# Edits to a nanobody against a GNAT family acetyltransferase

The target is an acetyltransferase (GNAT) family protein from Mesobacillus foraminis.

Target sequence: MVNLNWRPFTFKEMAFFESVVEDSPAWQTVELNGKALSNFIGEWQSIGEWRIWDIEGELAGITFHLETAPSNGKPWLGTMLVKNSMREKGAAHSMIHSLSQELKDKGSSVLFTGIPIAQNTWAEFLSRCGFEQFKTETSEEGTYLILIRPL

Starting nanobody, numbered sequentially along the chain: QVQLQESGGGSVQAGGSLKLSCAASGRTFSTYAMGWFRQAPGQDREFVATISSDGILHYADSVKGRFTISRDNAKNTGYLQMNSLKPEDTAVYYCAAIGGFRYLGTSGSLYWGQGTQVTVSS

Computed backbone of the complex, before any changes:
């Protein structure tokens, strides 16, 4: 129904990325943890793909995903950020659906993600997007809830 | 936090072998996934191989059957055995330590070594 498009993120669009990070203070605190945003993007860009998304011609959000995560060789959704003005319009669900269909078409049967165990709001949100709780894992960096989305 | 140093690069004839090492210092290496990536001039850095903290292996299709990744957690060292080398394998090889990779991709840690040159002559 909605006209959803994406393209690979480039640093020419850094101002938009910064604006979405400003809209996402919990992500900024938990995920950036004091790193400069441009360095963070560049480091992870070597391992996976950052995408910029638009809905009906309006920029809507940013995602990061891996097709082959080092932990288990499976696809992983690493980041999903939605501009405040685009929230409550189904943008996140549409973006996850689009990515999931692409991965399915490439032969994948599941999409993984993980969140800090204390982020109940994120778990509830991901559940509404079709993710199911899978297991918990503990590392030196904390305890995480791993979720899967059947494709 | 984790510092990585590659060694074992060099020049070799096609068909030859090299073994790269990645020595880690700082935090406990055994809780990280470890990977090898490579970058040829004018190309993006590309995935070569990973080994998870639990020993799960994954290889790029271009190196399957020729390269073997391994790790020795007691020595905080990872390895890449490269056999049947081809000129297309010529690149700077980077070791990576990857913590928290299975999470929102960003709460974990990603550490890179300085790189070691591998050159394969025809």
């Amino acid at each position: 129904m909605v006209n959803l498009n994406w393209r690979p993120f480039t640093f020419k669009e850094m101002a938009f990325f910064e604006s979405v990070v400003e809209d996402s203070p919990a992500w900024q605190t938990v995920e950036l943890n004091g790193k400069a945003l441009s360095n963070f993007i560049g480091e992870w860009q070597s391992i996976g793909e950052w995408r910029i998304w638009d809905i009906e011609g309006e920029l809507a959000g940013i995602t990061f995903h891996l097709e082959t995560a080092p932990s288990n060789g499976k696809p992983w959704l690493g980041t999903m950020l939605v501009k405040n003005s685009m929230r409550e319009k189904g943008a996140a669900h549409s973006m996850i659906h689009s990515l999931s269909q692409e991965l399915k078409d490439k032969g994948s049967s599941v999409l993984f993600t993980g969140i800090p165990i204390a982020q109940n709001t994120w778990a509830e949100f991901l559940s509404r997007c079709g993710f199911e709780q899978f297991k918990t894992e503990t590392s030196e960096e904390g305890t995480y809830l791993i979720l899967i989305r059947p494709l | 936090q984790v510092q990585l140093q590659e060694s074992g690069g060099g020049s070799v004839q096609a068909g030859g072998s090299l073994k790269l090492s990645c020595a880690a210092s700082g935090r406990t290496f055994s809780t990280y996934a470890m990977g090898w990536f490579r970058q040829a001039p004018g190309q993006d850095r590309e995935f070569v191989a990973t080994i998870s903290s639990d020993g799960i292996l994954h290889y790029a299709d271009s190196v399957k059957g020729r390269f073997t990744i391994s790790r020795d957690n007691a020595k905080n060292t990872g390895y890449l055995q490269m056999n049947s080398l081809k000129p297309e394998d010529t690149a700077v090889y980077y070791c990576a330590a990857i913590g928290g990779f299975r999470y929102l991709g960003t709460s974990g840690s990603l550490y890179w070594g300085q790189g070691t040159q591998v050159t394969v002559s025809s």

All structures and binding effects described here are computed predictions, and none was measured.

## Trial 1

Carrying L110G, the binder is predicted to bind worse than the starting design, which remains the working design. Leu110 in CDR3 rests against the target's helical residues Glu43, Trp44 and Ile47. Glycine leaves no side chain to cover this largely nonpolar patch, which probably explains why the variant cannot be placed reliably.

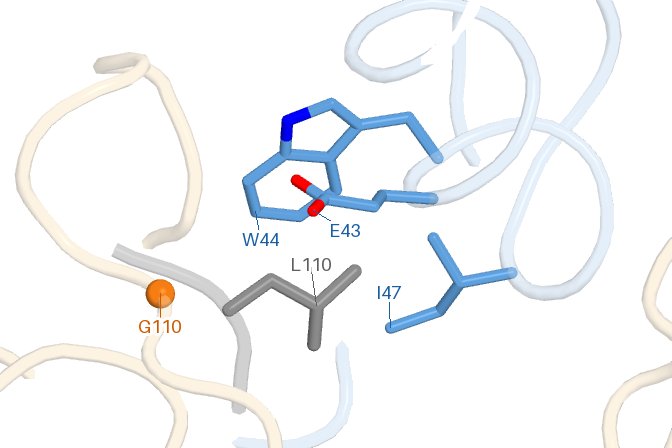
L110G beside target Glu43, Trp44 and Ile47, with the old side chain gray, the new one orange and target residues blue, as in every close-up. Each close-up shows one of several predicted models, with close polar atoms joined by dashes; the description keeps to bonds found in a majority of the models.

## Trial 2

For R27I, Y32D and S52T together, the predicted effect on binding is unfavorable, and they are dropped. In CDR1, Arg27 forms a salt bridge with target Glu140 and Tyr32 grazes Glu141, while Ser52 in CDR2 meets target Ser71. The variant's pose is uncertain. Losing a positive charge and adding a negative one near these glutamates may both contribute.

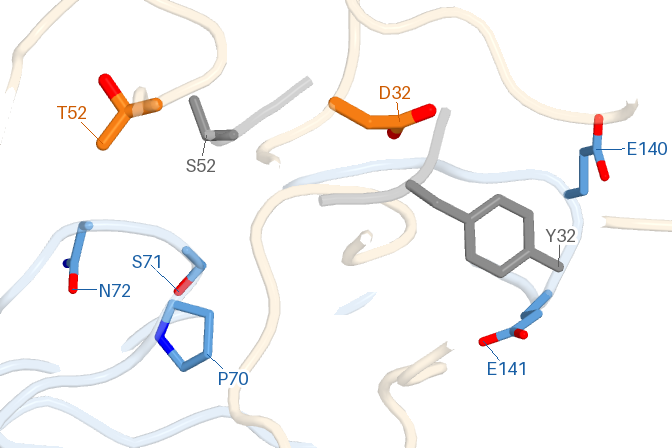
S52T and Y32D with target Pro70, Ser71, Asn72, Glu140 and Glu141.

## Trial 3

If T50Y, I98Y and L104V are made, binding is likely to be poorer, so the working design stands. Thr50 (CDR2) and Ile98 (CDR3) both lie against target Pro70. Leu104 (CDR3) contacts target Trp122 and makes a backbone hydrogen bond with Gly114. No dependable pose emerges. The tyrosines may crowd Pro70, although no edit is isolated.

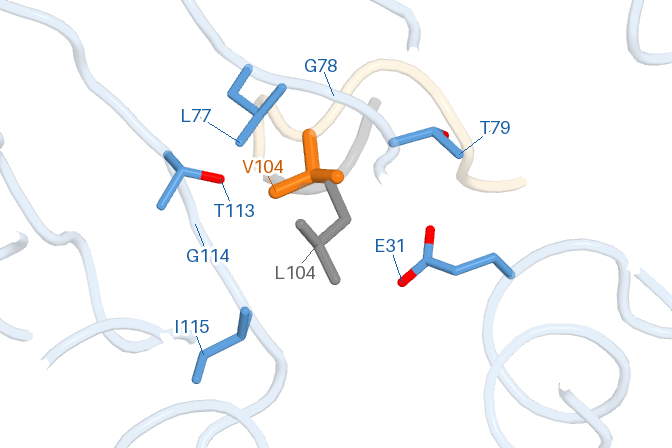
L104V near target Glu31, Gly78, Gly114 and Ile115.

## Trial 4

Swapped into the working design, H58P, G105V and L110I are predicted to impair binding and are discarded. His58 (CDR2) touches target Thr68, Gly105 (CDR3) pairs its backbone with target Gly78, and Leu110 covers the Trp44 patch. The variant has no well-defined pose. Proline and β-branched residues restrict the backbone, so any of these edits could distort the fit.

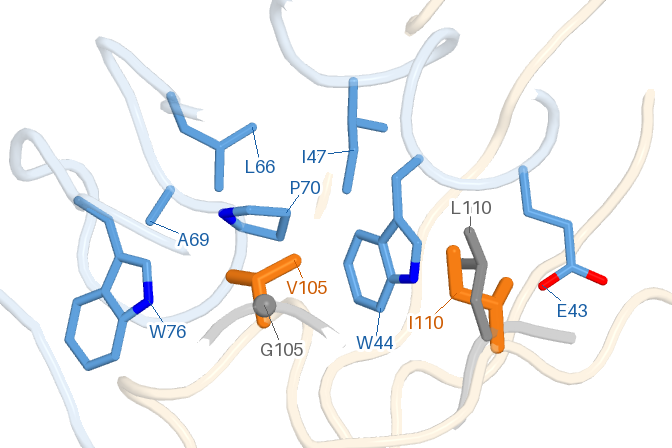
G105V and L110I with target Glu43, Trp44, Ile47, Leu66 and Trp76.

## Trial 5

If T28P were made, binding would probably be about the same, and the edit is not kept. Threonine and proline at this CDR1 position each only brush target Glu140, suggesting a peripheral role. In CDR3, Gly105 loses its hydrogen bond with target Gly78 and Thr106 leaves Phe40, at no evident cost.

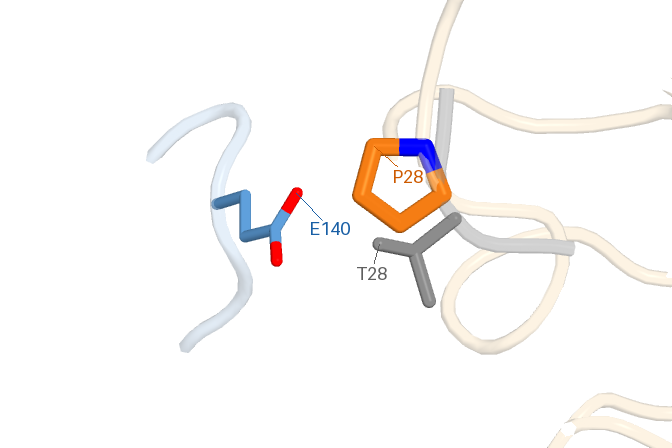
T28P beside target Glu140.

## Trial 6

Carrying T106W, the binder is predicted to bind like the working design, which is retained. Thr106 in CDR3 sits against target Phe40. Tryptophan instead lies against target Glu31, Pro116 and Tyr144, and its backbone hydrogen-bonds to Glu31. The larger side chain appears to trade one surface for another without net gain.

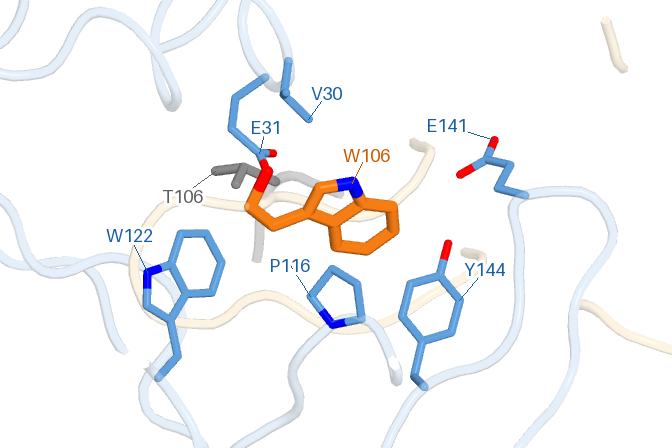
T106W with target Glu31, Pro116 and Tyr144, the old binder overlaid on the new pose.

## Trial 7

For I56L, L104G and T106G together, the predicted effect is favorable, and this variant becomes the working design. Leu56 in CDR2 reaches target Asn72, whereas isoleucine had no persistent partner. Position 104 gives up its Trp122 contact and Gly114 hydrogen bond, now only skimming Gly114. Position 106 leaves target Phe40 and grazes Glu31.

Since CDR3 loses contacts, these changes explain the gain poorly. The new glycines may let the loop settle more easily, or Leu56 may be responsible.

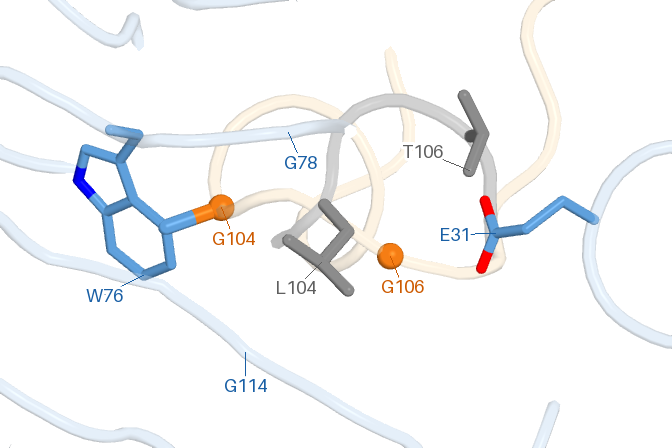
L104G and T106G with target Glu31, Trp76, Gly78 and Gly114, the old binder overlaid on the new pose.

## Trial 8

If D54L, Y103V and L110H are made, binding is likely to be much poorer, and they are set aside. Asp54 (CDR2) has no lasting target contact, and Tyr103 (CDR3) lightly touches target Leu66, Ala69, Pro70, Ser71 and Trp76. The variant cannot be positioned with confidence. A polar histidine replacing Leu110 against target Trp44 and Ile47 is one plausible cause.

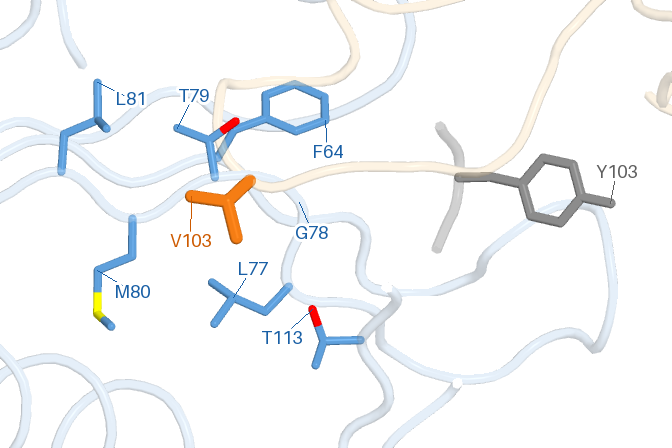
Y103V near target Phe64, Leu77, Gly78 and Met80, the variant overlaid on the earlier design's pose.

## Trial 9

Swapped into the working design, A33F, I98W and R102Q are predicted to weaken binding and are not adopted. Position 33 (CDR1) moves from target Pro70 to Ser71, Trp98 touches both, and position 102 (CDR3) loses its faint contact with target Trp44.

The pose shifts. Binder Thr31, Phe37 and Phe47 gain contacts with target Glu140, Pro70 and Thr68, respectively, but CDR2 residues Ser52, Leu56 and His58 lose theirs. The added rings may push the Pro70 loop out of its seat.

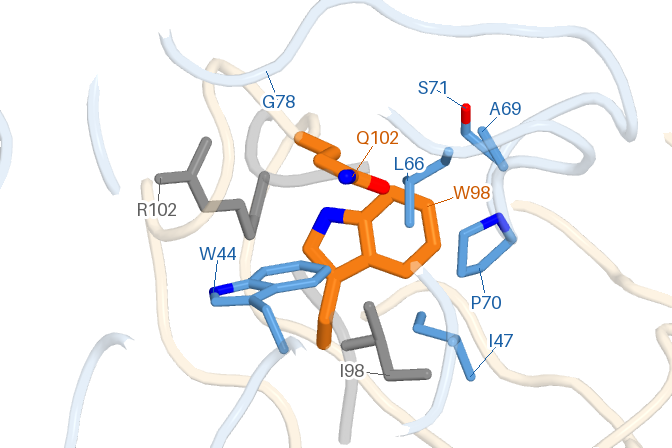
R102Q and I98W with target Trp44, Ile47, Pro70 and Ser71.

## Trial 10

If L56R, F101V and L110E were made, binding would probably be severely compromised, so none is kept. Leu56 contacts target Asn72, and Phe101 (CDR3) now only grazes target Gly114 and Tyr144. No trustworthy pose results. Glu110 would bring a negative charge onto a nonpolar patch beside target Glu43, a likely liability, though not tested alone.

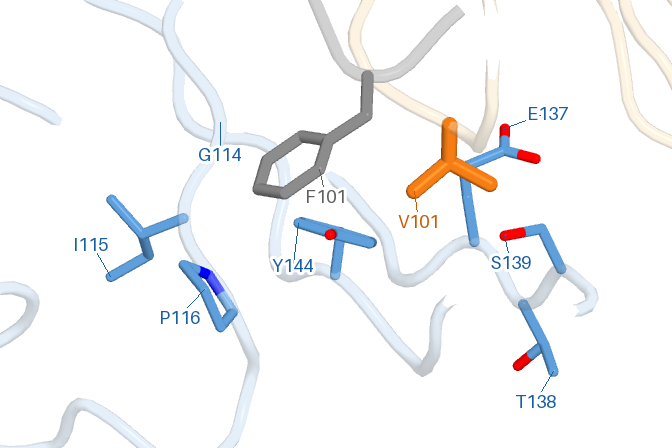
F101V near target Gly114, Ile115, Pro116 and Tyr144.

## Trial 11

Carrying I98R, F101L and L110Q, the binder is predicted to bind far worse than the working design, which stays. The edits replace Ile98 against target Pro70, the lightly engaged Phe101, and Leu110 against target Trp44 and Ile47. The new pose is unresolved. Arginine and glutamine may be costly to bury where aliphatic side chains sat.

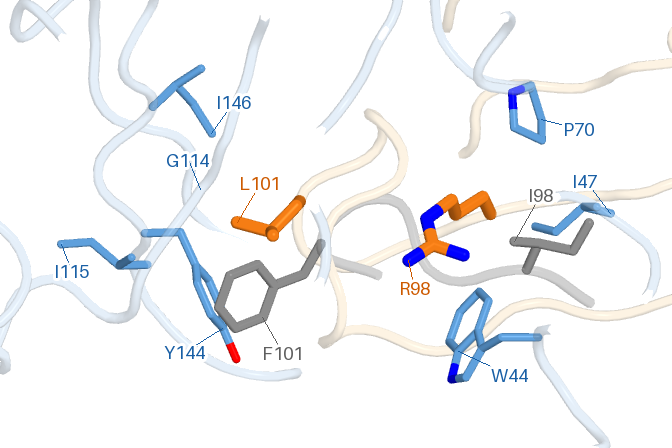
F101L and I98R with target Trp44, Ile47, Pro70, Gly114 and Tyr144.

## Trial 12

For S52D, L56R and G105P together, the predicted effect is strongly unfavorable, and they are rejected. Ser52 and Leu56 meet target Ser71 and Asn72, while Gly105 just reaches target Gly78. No reliable complex is modelled. Charges in CDR2 could disturb the loop contact, and Pro105 would remove a backbone hydrogen-bond donor and stiffen a glycine-rich stretch.

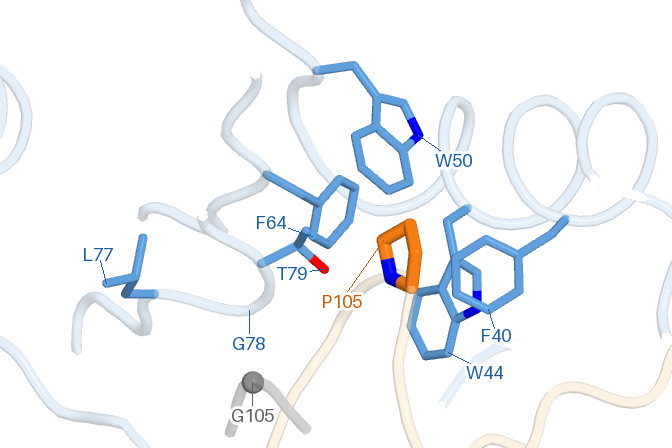
G105P near target Phe40, Trp44, Phe64 and Gly78, the variant overlaid on the earlier design's pose.

## Trial 13

If S52M, Y103Q and G104I are made, binding is likely to be far poorer, leaving the working design unchanged. Ser52 lies against target Ser71, Tyr103 skims the region around target Pro70 and Trp76, and Gly104 grazes target Gly114. The variant's placement is uncertain. Crowding at 52 or β-branching at 104 could be responsible, as could losing the aromatic ring.

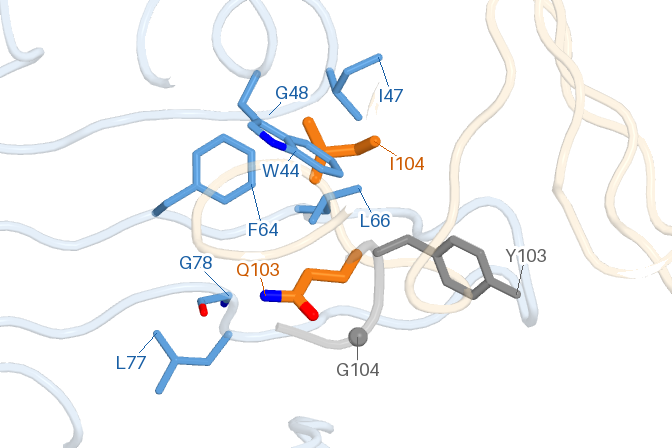
Y103Q and G104I with target Trp44, Phe64, Leu66 and Gly78, the variant overlaid on the earlier design's pose.

## Trial 14

Swapped into the working design, G100P is predicted to boost binding and is carried forward. Gly100 in CDR3 has no stable partner, and proline only brushes target Glu137. Elsewhere, binder Phe101 gains packing against target Trp44 and Leu66, and Arg27 gains a salt bridge with Glu141. The benefit therefore seems indirect, with proline perhaps holding CDR3 in a shape that seats its neighbors.

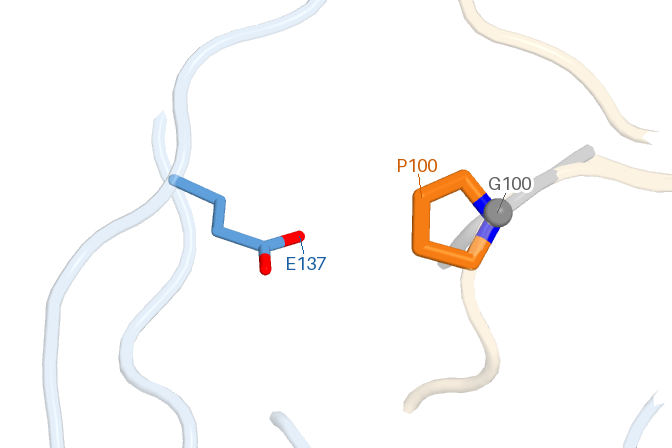
G100P beside target Glu137.

## Trial 15

If F101E, Y103N and G106Q were made, binding would probably be weakened, and they are not retained. Phe101 now occupies a hydrophobic pocket of target Trp44, Ile47, Phe64, Leu66 and Trp76. Glu101 keeps Trp76 but turns toward Ala69 and Pro70, hydrogen-bonding to Ser71.

Tyr103 lies against target Met80, Ile115, Trp122 and Leu126 and hydrogen-bonds to the Met80 backbone. Asn103 loses these contacts, keeps the backbone bond with Gly114 and adds a hydrogen bond to Glu31.

Gln106 trades a backbone bond to target Glu31 for a hydrogen bond to Thr79 and packing on Phe40, Trp44, Phe64 and Gly78. Binder Gly104 and Ser107 also lose backbone bonds. The new polar contacts apparently fail to repay the lost hydrophobic burial.

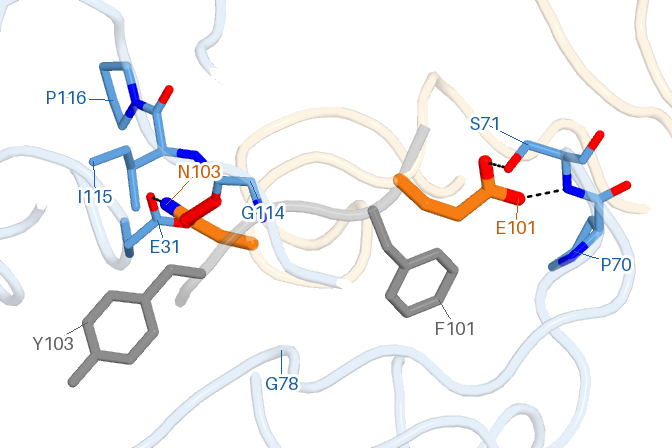
Y103N and F101E with target Glu31, Pro70, Ser71, Gly114 and Ile115.

## Trial 16

Carrying F101P, R102Y and Y103M, the binder is predicted to bind far better and becomes the working design. Pro101 keeps target Trp44, Phe64, Leu66 and Trp76, exchanging Ile47 for Gly78. Tyr102 retains arginine's packing on target Gly114 and Tyr144, adds Trp76 and Ile146, and hydrogen-bonds to Glu137 instead of Tyr144. Met103 preserves the Gly114 backbone bond and the Ile115 and Trp122 contacts, and meets Leu77 and Gly78 in place of Met80 and Leu126.

Binder Gly104 and Gly106 gain backbone bonds to target Glu31 and Trp44, respectively, while Tyr32, Gly104 and Ser107 lose other hydrogen bonds. A stiffer loop that keeps the hydrophobic surfaces covered may explain the gain, but no single edit can be credited.

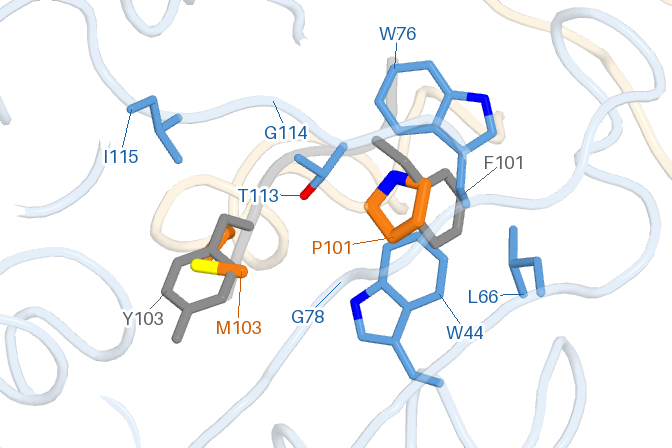
Y103M and F101P with target Trp44, Leu66, Trp76, Gly78, Gly114 and Ile115.

## Trial 17

For L110F, the predicted effect is strongly unfavorable, and leucine is kept. Phenylalanine touches the same target residues, Glu43, Trp44 and Ile47. However, binder Ile98, Pro100 and Pro101 lose contact with target Ile47, Trp76 and Phe64, respectively, while Met103 gains Thr79. The larger ring seems to unseat CDR3, suggesting that shape matters here as well as hydrophobicity.

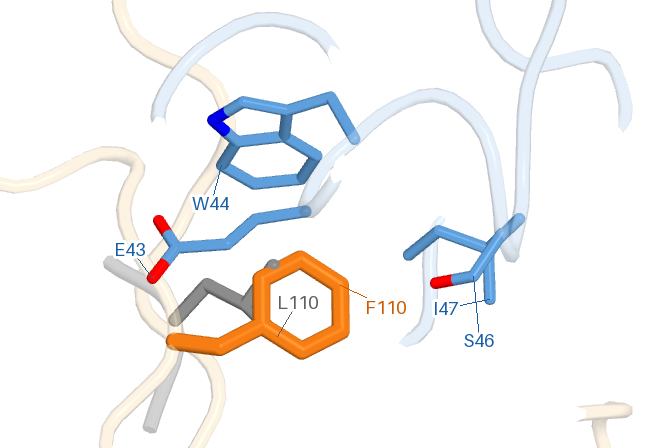
L110F with target Glu43, Trp44, Ser46 and Ile47.

## Trial 18

If I98P is made, binding is likely to be much poorer, so the working design stands. Ile98 bridges target Ile47 and Pro70, whereas the proline variant yields no credible pose. Proline probably cannot span that gap and may also distort the base of CDR3.

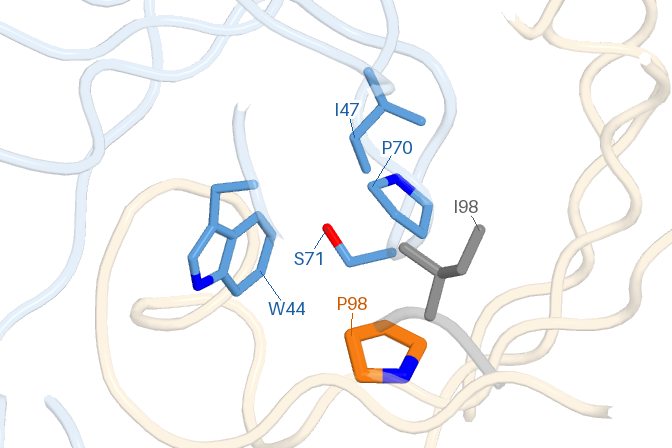
I98P with target Trp44, Ile47, Pro70 and Ser71.

## Final design and target preferences

The best design comes from trial 16 and carries I56L, G100P, F101P, R102Y, Y103M, L104G and T106G. It has a confidently modelled interface and is predicted to bind far better than the starting design.

Final sequence: QVQLQESGGGSVQAGGSLKLSCAASGRTFSTYAMGWFRQAPGQDREFVATISSDGLLHYADSVKGRFTISRDNAKNTGYLQMNSLKPEDTAVYYCAAIGPPYMGGGSGSLYWGQGTQVTVSS

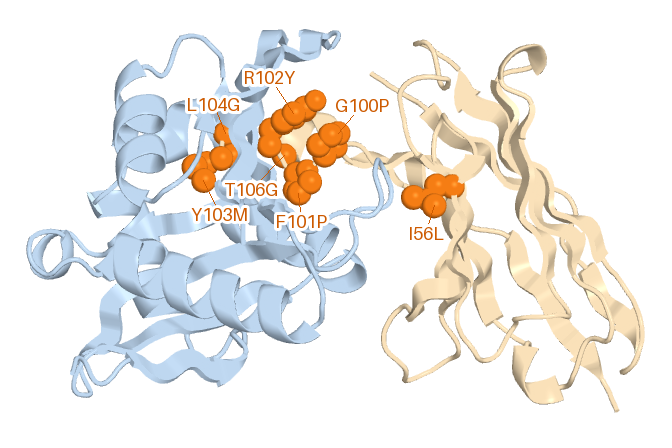
The final complex, with the target pale blue, the binder pale orange and side chains that differ from the start as orange spheres.

The predictions favor an interface carried mainly by CDR3. Binder Leu110 covers target Trp44 and Ile47, and Ile98 links Ile47 to Pro70. Both positions appear to need a medium aliphatic side chain of the original shape, since every variant replacing either fares worse. Framework Phe37 and Trp112 also cover target Ile47.

Within the loop, the predictions favor proline at 100, followed by a combination of a nonpolar ring at 101 against target Trp44, Phe64, Leu66 and Trp76, tyrosine at 102 reaching Tyr144 and Glu137, and methionine at 103 against Ile115 and Trp122. Glycines at 104 to 106 offer backbone hydrogen bonds to target Glu31. At the edges, Arg27 pairs with target Glu140, while compact Ala33, Thr50 and Ser52, with Leu56, cradle target residues 70 to 72.

The predictions disfavor polar or charged groups on the hydrophobic patches, large rings around target Pro70, and β-branched or proline residues at binder positions 104 and 105, although these lessons rest on combined edits. Single edits argue most directly against glycine or phenylalanine at 110 and proline at 98.